The target is a bacterial protein containing a KTSC domain, and the sequence used here may be just one domain of it.

Target sequence: MKPYKNISGKSGVIAYEIRERSIVVVFVGGDSYLYDYVRTGKREVEKMKELALQGWGLATYISMHVKDRYAQKIAG

Starting nanobody (VHH) sequence: QVQLQESGGGLVQAGDSLRLSCAASGRTFSILTYGWFRQAPGKEREFVAASGSRPLYADSVKGRFTISRNNAKNTVYLQMNSLKPEDTAVYYCVAIVPPSRSSRDLDNFEYYWGQGTQVTVSS

Backbone model:
């Protein structure tokens, strides 16, 4: 797990883990979600990796473009 | 709306333990998420730990640091064991307030920061 930089200071994302074909995102409150190429889409997963590394815009992107299209919810 | 006061920092030697405390006032303590961040000179502020149903830790502190809370005292703790010189930083307590339910936004969280407490670990 890598800490999310949270440059805006207002993100609900705490941390992430980048994998070859997926990303795990950890939210405030401890819930984690796996986003993969199959359920979420390659374009969306690769964009999420880019935003995670930048530290800006990941939560907004998920809210607006990905929504509930995760492969697995990991209970917090 | 939330005021945070850290304490417990200081100068210690490598291998020592310290317990940081963060006293919270203002909002109802039990409904907020609390965490710890740290910042070493010349580095970005980095995540250390967050409270919740399943506490989350940065990889660099897993197995050495433990976050806990005492709701009766409105206090959050960071127990730091096996300290290393790399742990030297100002440690900040943070309270995190989720956005209004009407926004349905994964952004617009409110982060309330303490003043910080210095932890220095000498070799």
């Amino acid at each position: 797990m890598k800490p999310y930089k949270n440059i805006s200071g207002k993100s609900g994302v705490i941390a992430y883990e980048i994998r070859e074909r997926s990303i795990v995102v950890v939210f405030v409150g401890g819930d984690s979600y796996l986003y993969d190429y199959v359920r979420t889409g390659k374009r969306e997963v690769e964009k999420m990796k880019e935003l995670a590394l930048q530290g800006w815009g990941l939560a907004t992107y998920i809210s607006m473009h990905v929504k509930d299209r995760y492969a697995q919810k990991i209970a917090g | 709306q939330v005021q945070l006061q850290e304490s417990g920092g200081g100068l210690v030697q490598a291998g020592d333990s310290l317990r940081l405390s963060c006293a919270a006032s203002g909002r109802t303590f039990s409904i907020l998420t609390y965490g710890w961040f740290r910042q070493a000179p010349g580095k970005e502020r980095e995540f250390v730990a967050a409270s919740g149903s399943r506490p989350l830790y940065a990889d660099s502190v897993k197995g050495r640091f433990t976050i806990s809370r005492n709701n009766a005292k409105n206090t959050v703790y960071l127990q730091m064991n096996s300290l290393k010189p790399e742990d030297t930083a100002v440690y900040y307590c943070v309270a995190i307030v989720p956005p209004s339910r009407s926004s349905r936004d994964l952004d617009n969280f409110e982060y309330y920061w303490g003043q910080g407490t210095q932890v220095t670990v000498s070799s």

The site combines loops, strands and a stretch of helix. Its loop residues include the target's Asn6, the run from Gly9 to Val13, Val28 and Gly29. Strands supply Ile14, Phe27, Gly30 and Tyr33, and the helix presents Ala59, Thr60, Ile62 and Ser63. Residues are numbered sequentially along each chain, with no antibody numbering scheme.

All structures and effects described here come from computation, and none has been measured in an experiment. Each mutant is built from the incumbent, the best design so far, and compared with it. The starting nanobody is the first incumbent. It cannot be placed reliably on the target, so its residues have no contacts we can trust.

The first mutant, D107L/N108S, replaces an acid and an amide in CDR3, neither with a known partner. It ranks lower. Its position on the target is also uncertain, so no contact explains the result.

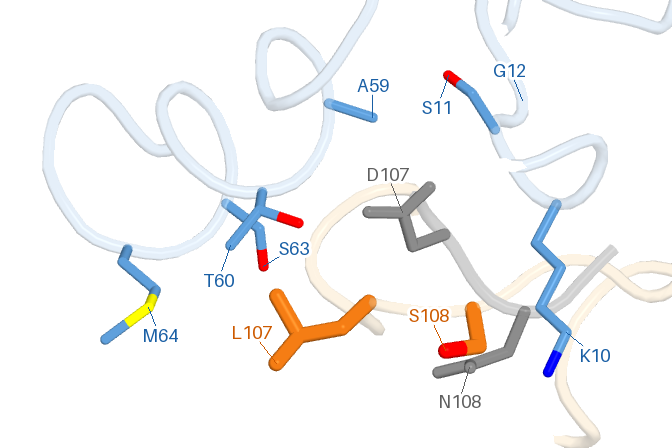
D107L/N108S near the target's Lys10, Ala59 and Thr60, with old side chains in gray, new ones in orange and target residues in blue. These views use one predicted model apiece and draw its polar contacts as dashes; the text counts only contacts that most of the models share.

R54Q/F109I removes a positive charge from CDR2 and an aromatic ring from CDR3, again where contacts are unknown. Predicted affinity is lower. The binding mode stays unresolved, and we cannot divide the effect between the two replacements.

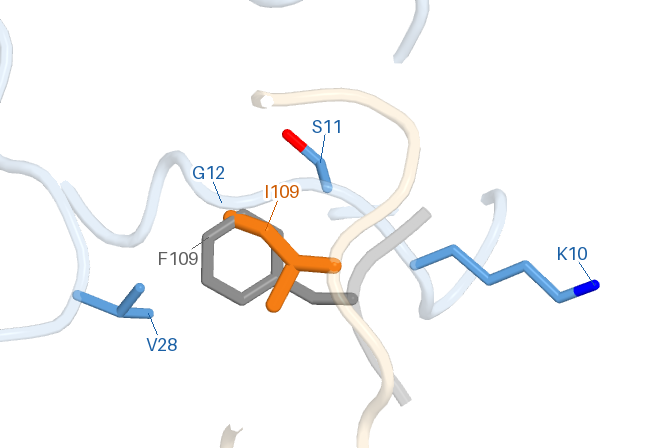
F109I with the target's Lys10, Ser11, Gly12 and Val28.

R54S changes that same unplaced arginine on its own, to a small polar residue. The result is a predicted loss. There is still no dependable pose, but we can infer that arginine's length or charge has some value here.

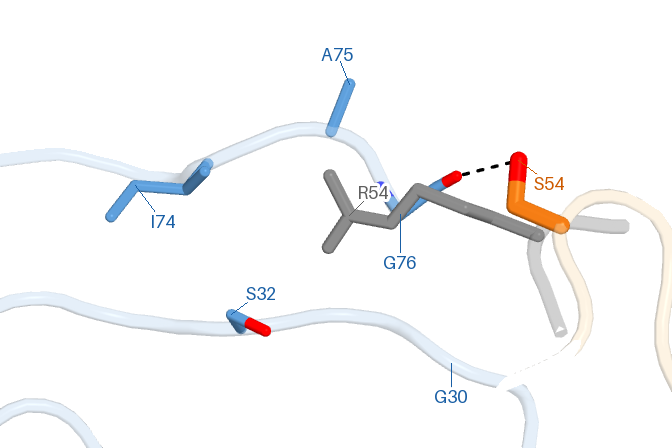
R54S with the target's Gly30, Ala75 and Gly76.

S53E/Y111L adds an acid to CDR2 and exchanges a CDR3 tyrosine for leucine; neither old residue has an assigned contact. This mutant ranks lower. It settles in no clear orientation, and either replacement could be responsible.

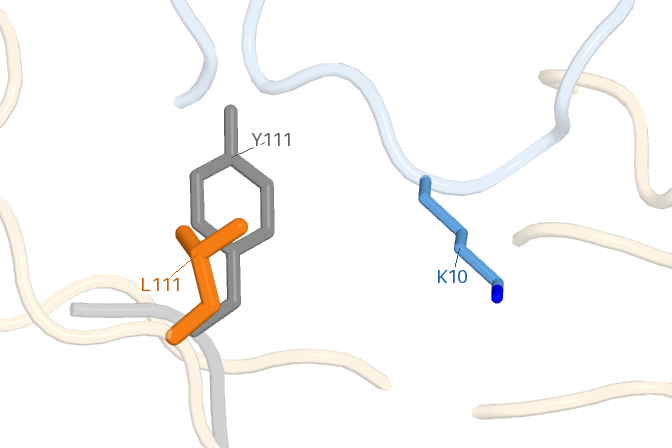
Y111L beside the target's Lys10, with the earlier binder laid onto the mutant's pose.

In S53V/L106I, the serine in CDR2 and a leucine in CDR3, both without defined partners, give way to β-branched hydrophobic residues. Predicted affinity falls. Branching next to the backbone restricts a loop's conformations, but with the complex unresolved that is only a possible cause.

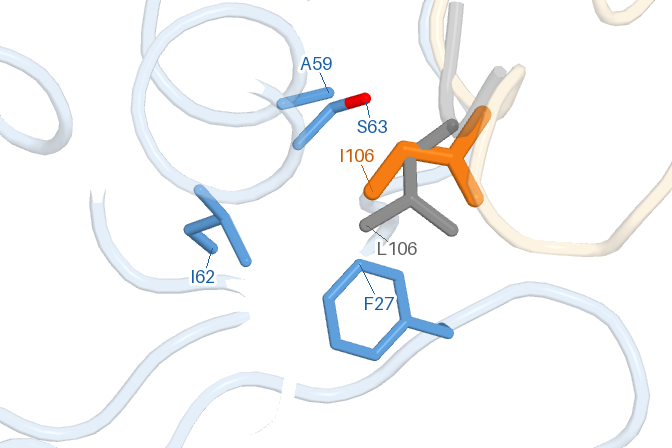
L106I with the target's Phe27, Ala59, Ile62 and Ser63.

S53R puts a long, positive side chain in place of Ser53, whose surroundings remain unknown. The mutant ranks about the same, and the incumbent is kept. No reliable placement emerges, though the tie suggests that position 53 can tolerate a larger residue.

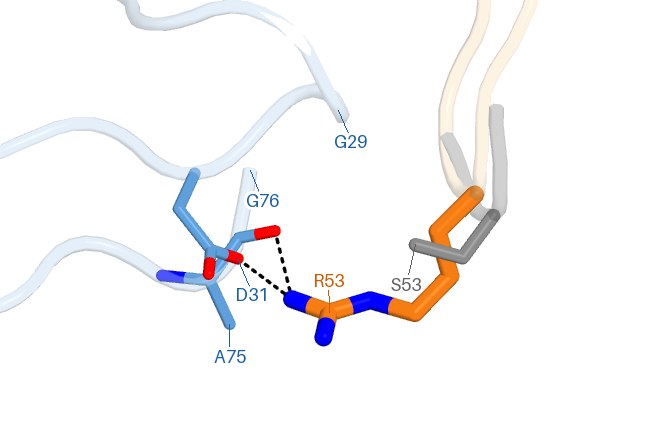
S53R with the target's Gly29, Asp31, Ala75 and Gly76.

R54L/Y111F makes two positions without established contacts less polar, removing the arginine's charge and the tyrosine's hydroxyl. It brings a predicted loss and leaves the pose in doubt. Tyrosine to phenylalanine is the classic test of a hydroxyl, but the accompanying CDR2 replacement prevents that reading here.

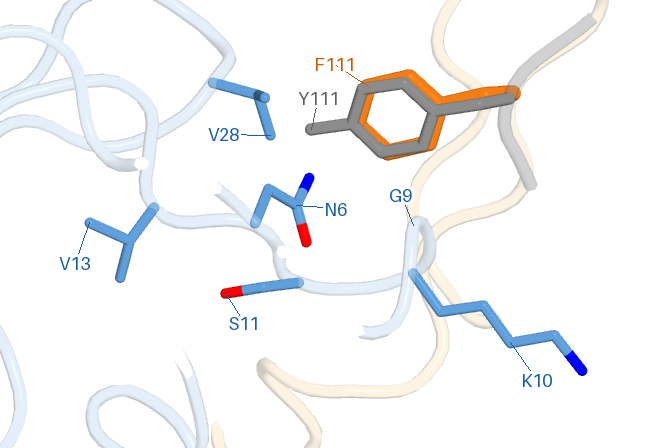
Y111F with the target's Asn6, Gly9, Lys10 and Ser11.

D107E keeps the negative charge of Asp107, which has no known partner, and lengthens the side chain by one methylene. Predicted affinity is lower. The complex remains ill defined, but since the charge is unchanged, the reach or shape of this side chain probably matters.

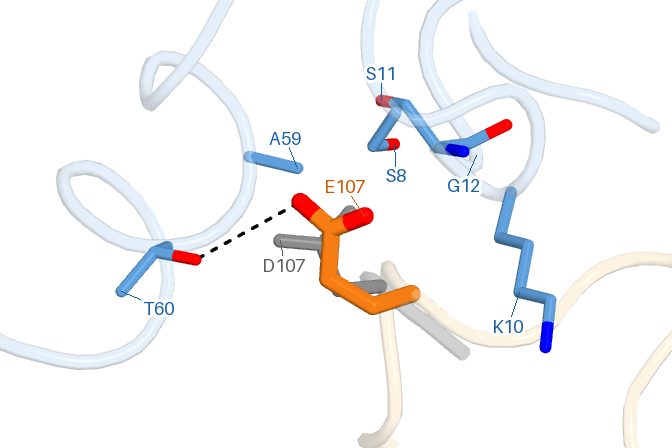
D107E with the target's Lys10, Ala59 and Thr60.

Y111E exchanges the as yet unplaced aromatic ring of Tyr111 for a flexible acid. It ranks below the incumbent. Without a trustworthy pose, we can only infer that losing the ring, adding the charge, or both are unfavorable.

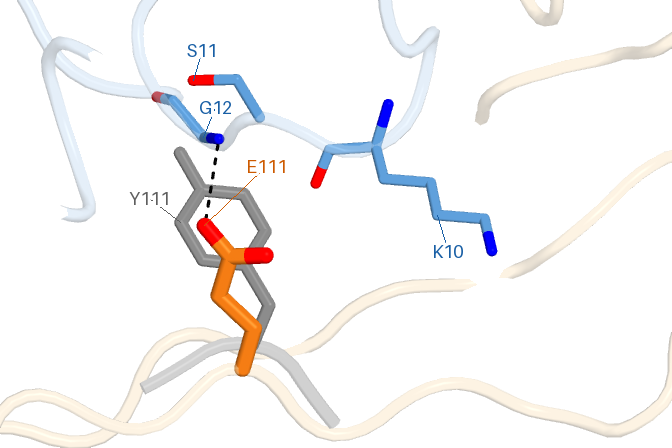
Y111E near the target's Lys10, Ser11 and Gly12, with the earlier binder laid onto the mutant's pose.

R54G/N108G strips the side chains from a CDR2 and a CDR3 residue whose contacts are undetermined. The outcome is a predicted loss, with no convincing binding mode. Every mutant so far that lacks Arg54 ranks lower, although only R54S isolates the position.

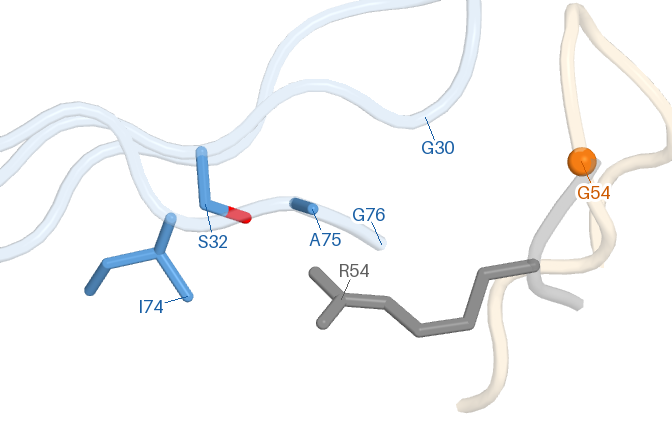
R54G with the target's Gly30, Ile74, Ala75 and Gly76.

F109G takes away the whole side chain of Phe109, for which no partner can yet be named. Predicted affinity drops. The pose is again uncertain; glycine may cost both hydrophobic surface and order in CDR3.

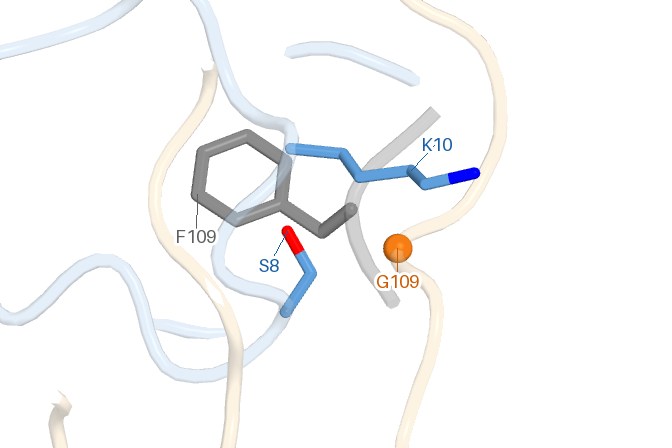
F109G near the target's Ser8 and Lys10, with the earlier binder laid onto the mutant's pose.

L106T makes Leu106, likewise without assigned contacts, smaller and more polar. This mutant ranks lower and has no dependable placement. Threonine is β-branched, like the isoleucine tried earlier, so leucine's shape may count as well as its hydrophobicity. None of the replacements up to this point is carried forward.

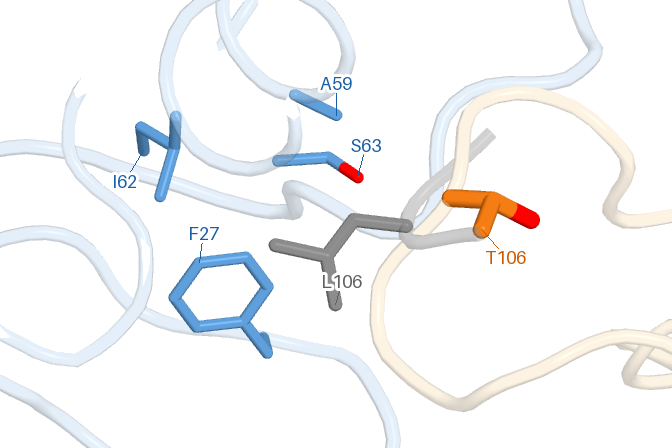
L106T with the target's Phe27, Ala59, Ile62 and Ser63.

G52M/D105P gives a CDR2 glycine a long hydrophobic side chain and turns a CDR3 aspartate into proline. Neither old residue has a known contact. Predicted affinity is much higher, and this mutant becomes the incumbent, carrying both replacements forward. The nanobody now takes a definable position, with Met52 resting against the target's Gly29 and Gly30, while Pro105 makes no consistent contact. Glycines leave the target's backbone exposed, and a flexible methionine can plausibly lie across it. Proline may instead help by stiffening CDR3. Because the two arrive together, neither can take the credit alone.

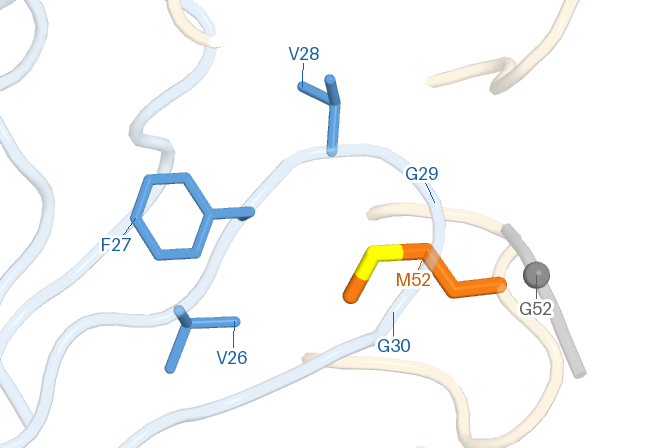
G52M with the target's Val28, Gly29 and Gly30.

D107L/Y111I alters two CDR3 residues whose partners we can now see. Asp107 lies against the target's Ala59 and hydrogen-bonds to Thr60. Tyr111 covers the target's Gly9 and Lys10 and forms hydrogen bonds with Asn6 and the backbone of Ser11. The mutant suffers a large predicted loss and can no longer be placed reliably. Neither new side chain can form a hydrogen bond, which probably leaves polar groups on both the helix and the loop without partners.

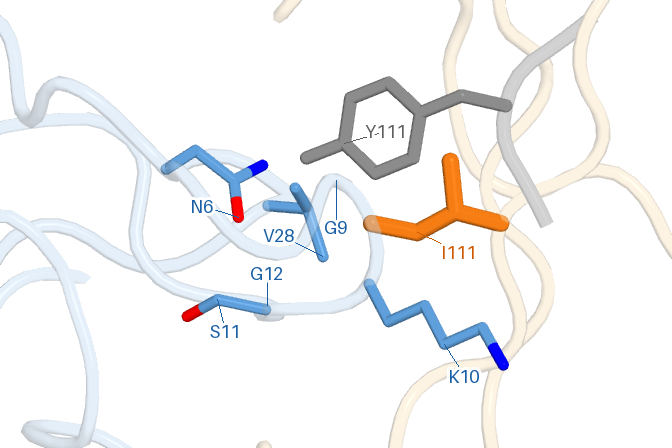
Y111I with the target's Asn6, Gly9, Lys10 and Ser11.

M52G/R104P restores glycine in CDR2 and puts a proline next to Pro105. In the incumbent, Met52 sits on the target's Gly29 and Gly30, and Arg104 only grazes Tyr33, Lys67 and Asp68. This mutant ranks far lower, and the defined pose disappears. That fits a useful role for Met52 but does not establish it, since consecutive prolines could also distort CDR3.

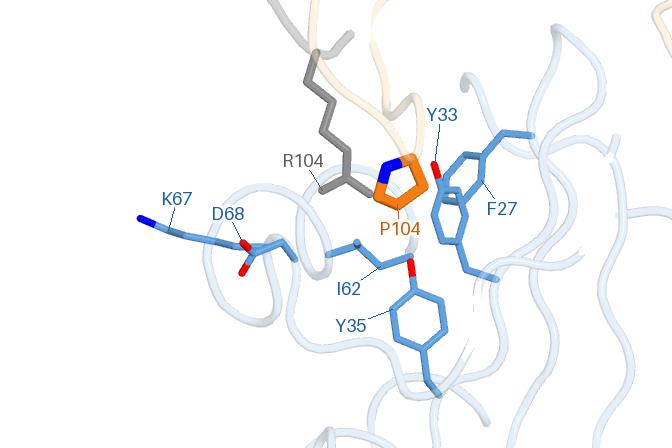
R104P near the target's Tyr33, Lys67 and Asp68, with the mutant laid onto the earlier design's pose.

E110Y substitutes an aromatic ring for a CDR3 glutamate that has no regular contact with the target. Predicted affinity is lower, so Glu110 stays. The tyrosine finds no lasting partner either, and the contacts do not explain the loss. An indirect effect on the neighboring Phe109 and Tyr111 is one possibility.

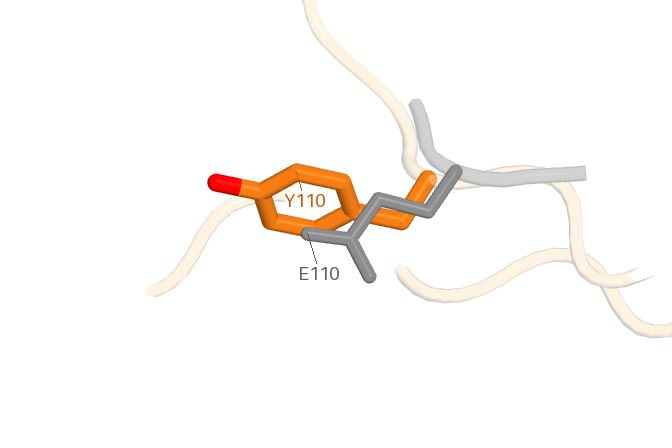
E110Y, with no target residue close enough to be drawn.

F29D replaces the nanobody's Phe29, a CDR1 residue that does not steadily touch the target, with a small acid. The result is a large predicted gain, and the new incumbent keeps Asp29 along with Met52 and Pro105. The aspartate makes no persistent contact either, so direct interactions cannot account for the gain. It may reshape CDR1, or its charge may act at a distance on a target that is basic overall.

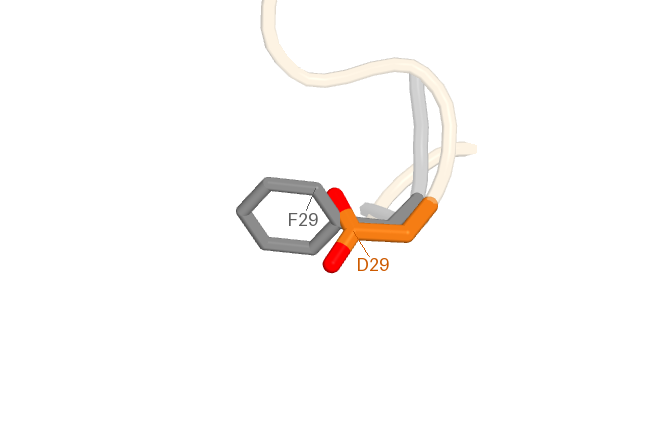
F29D, with no target residue near enough to appear.

S103Y/Y111T adds a tyrosine at one CDR3 position and removes one at another. Ser103 has no stable partner, whereas Tyr111 still lies over the target's Gly9 and Lys10 and hydrogen-bonds to Asn6 and the Ser11 backbone. Predicted affinity is much lower, and the placement becomes unreliable. Threonine has a hydroxyl but probably lacks the reach and flat surface to stand in for tyrosine. The added bulk at 103 could also contribute.

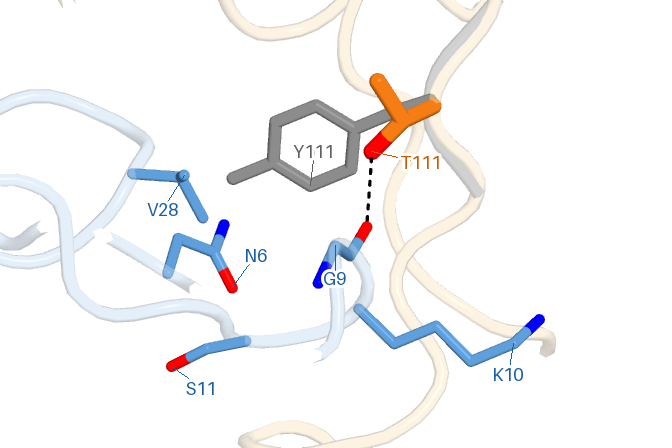
Y111T with the target's Asn6, Gly9, Lys10 and Ser11.

The best design overall is therefore F29D/G52M/D105P. It ranks far higher than the starting nanobody, and its modelled interface is moderately confident.

Final nanobody sequence: QVQLQESGGGLVQAGDSLRLSCAASGRTDSILTYGWFRQAPGKEREFVAASMSRPLYADSVKGRFTISRNNAKNTVYLQMNSLKPEDTAVYYCVAIVPPSRSSRPLDNFEYYWGQGTQVTVSS

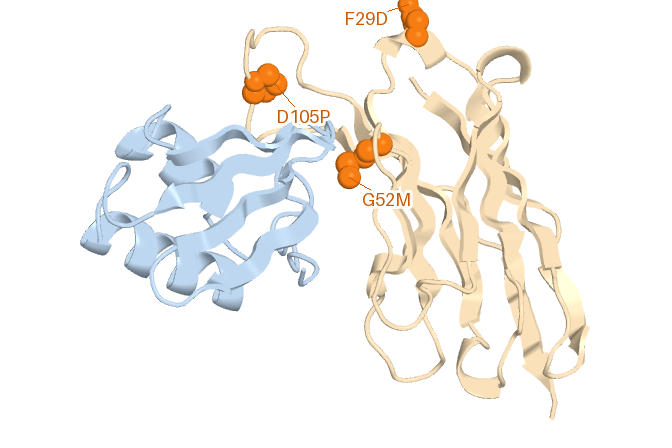
The whole final complex, with the target in pale blue, the nanobody in pale orange and the side chains that differ from the start as orange spheres.

The predictions favor a binder whose CDR3 spans the target's helix and its glycine-rich loop. At the helix, Leu106 nestles against the target's Phe27, Ile62 and Ser63, and the short acid Asp107 hydrogen-bonds to Thr60. Nearby, Arg104 hydrogen-bonds to the target's Tyr33. Along the loop, the chains meet backbone to backbone: Leu106 bonds with the target's Gly12, and Asn108 and Phe109 with Lys10. Position 109 appears to suit an aromatic ring, which lies on the target's Gly12 and Val28. Position 111 favors tyrosine, which packs and hydrogen-bonds at once. Every mutant lacking it ranks lower, though most carry a second replacement.

A largely hydrophobic patch completes the modelled interface. The nanobody's Leu32, Met52 and Ile96 gather around the target's Val28, with Met52 also reaching Gly30, and its Thr33 hydrogen-bonds to the Val28 backbone. Its Phe47 and Leu56 cover the target's Ile14. Of these, only position 52 is varied, and methionine is favored there in combination with Pro105.

Away from direct contact, the predictions favor aspartate at the nanobody's position 29 and keeping Arg54 and Glu110, for reasons the contacts leave open. They argue against shrinking the hydrophobic side chains at 106 and 109, lengthening the acid at 107, or giving up its hydrogen-bonding capacity together with that of Tyr111.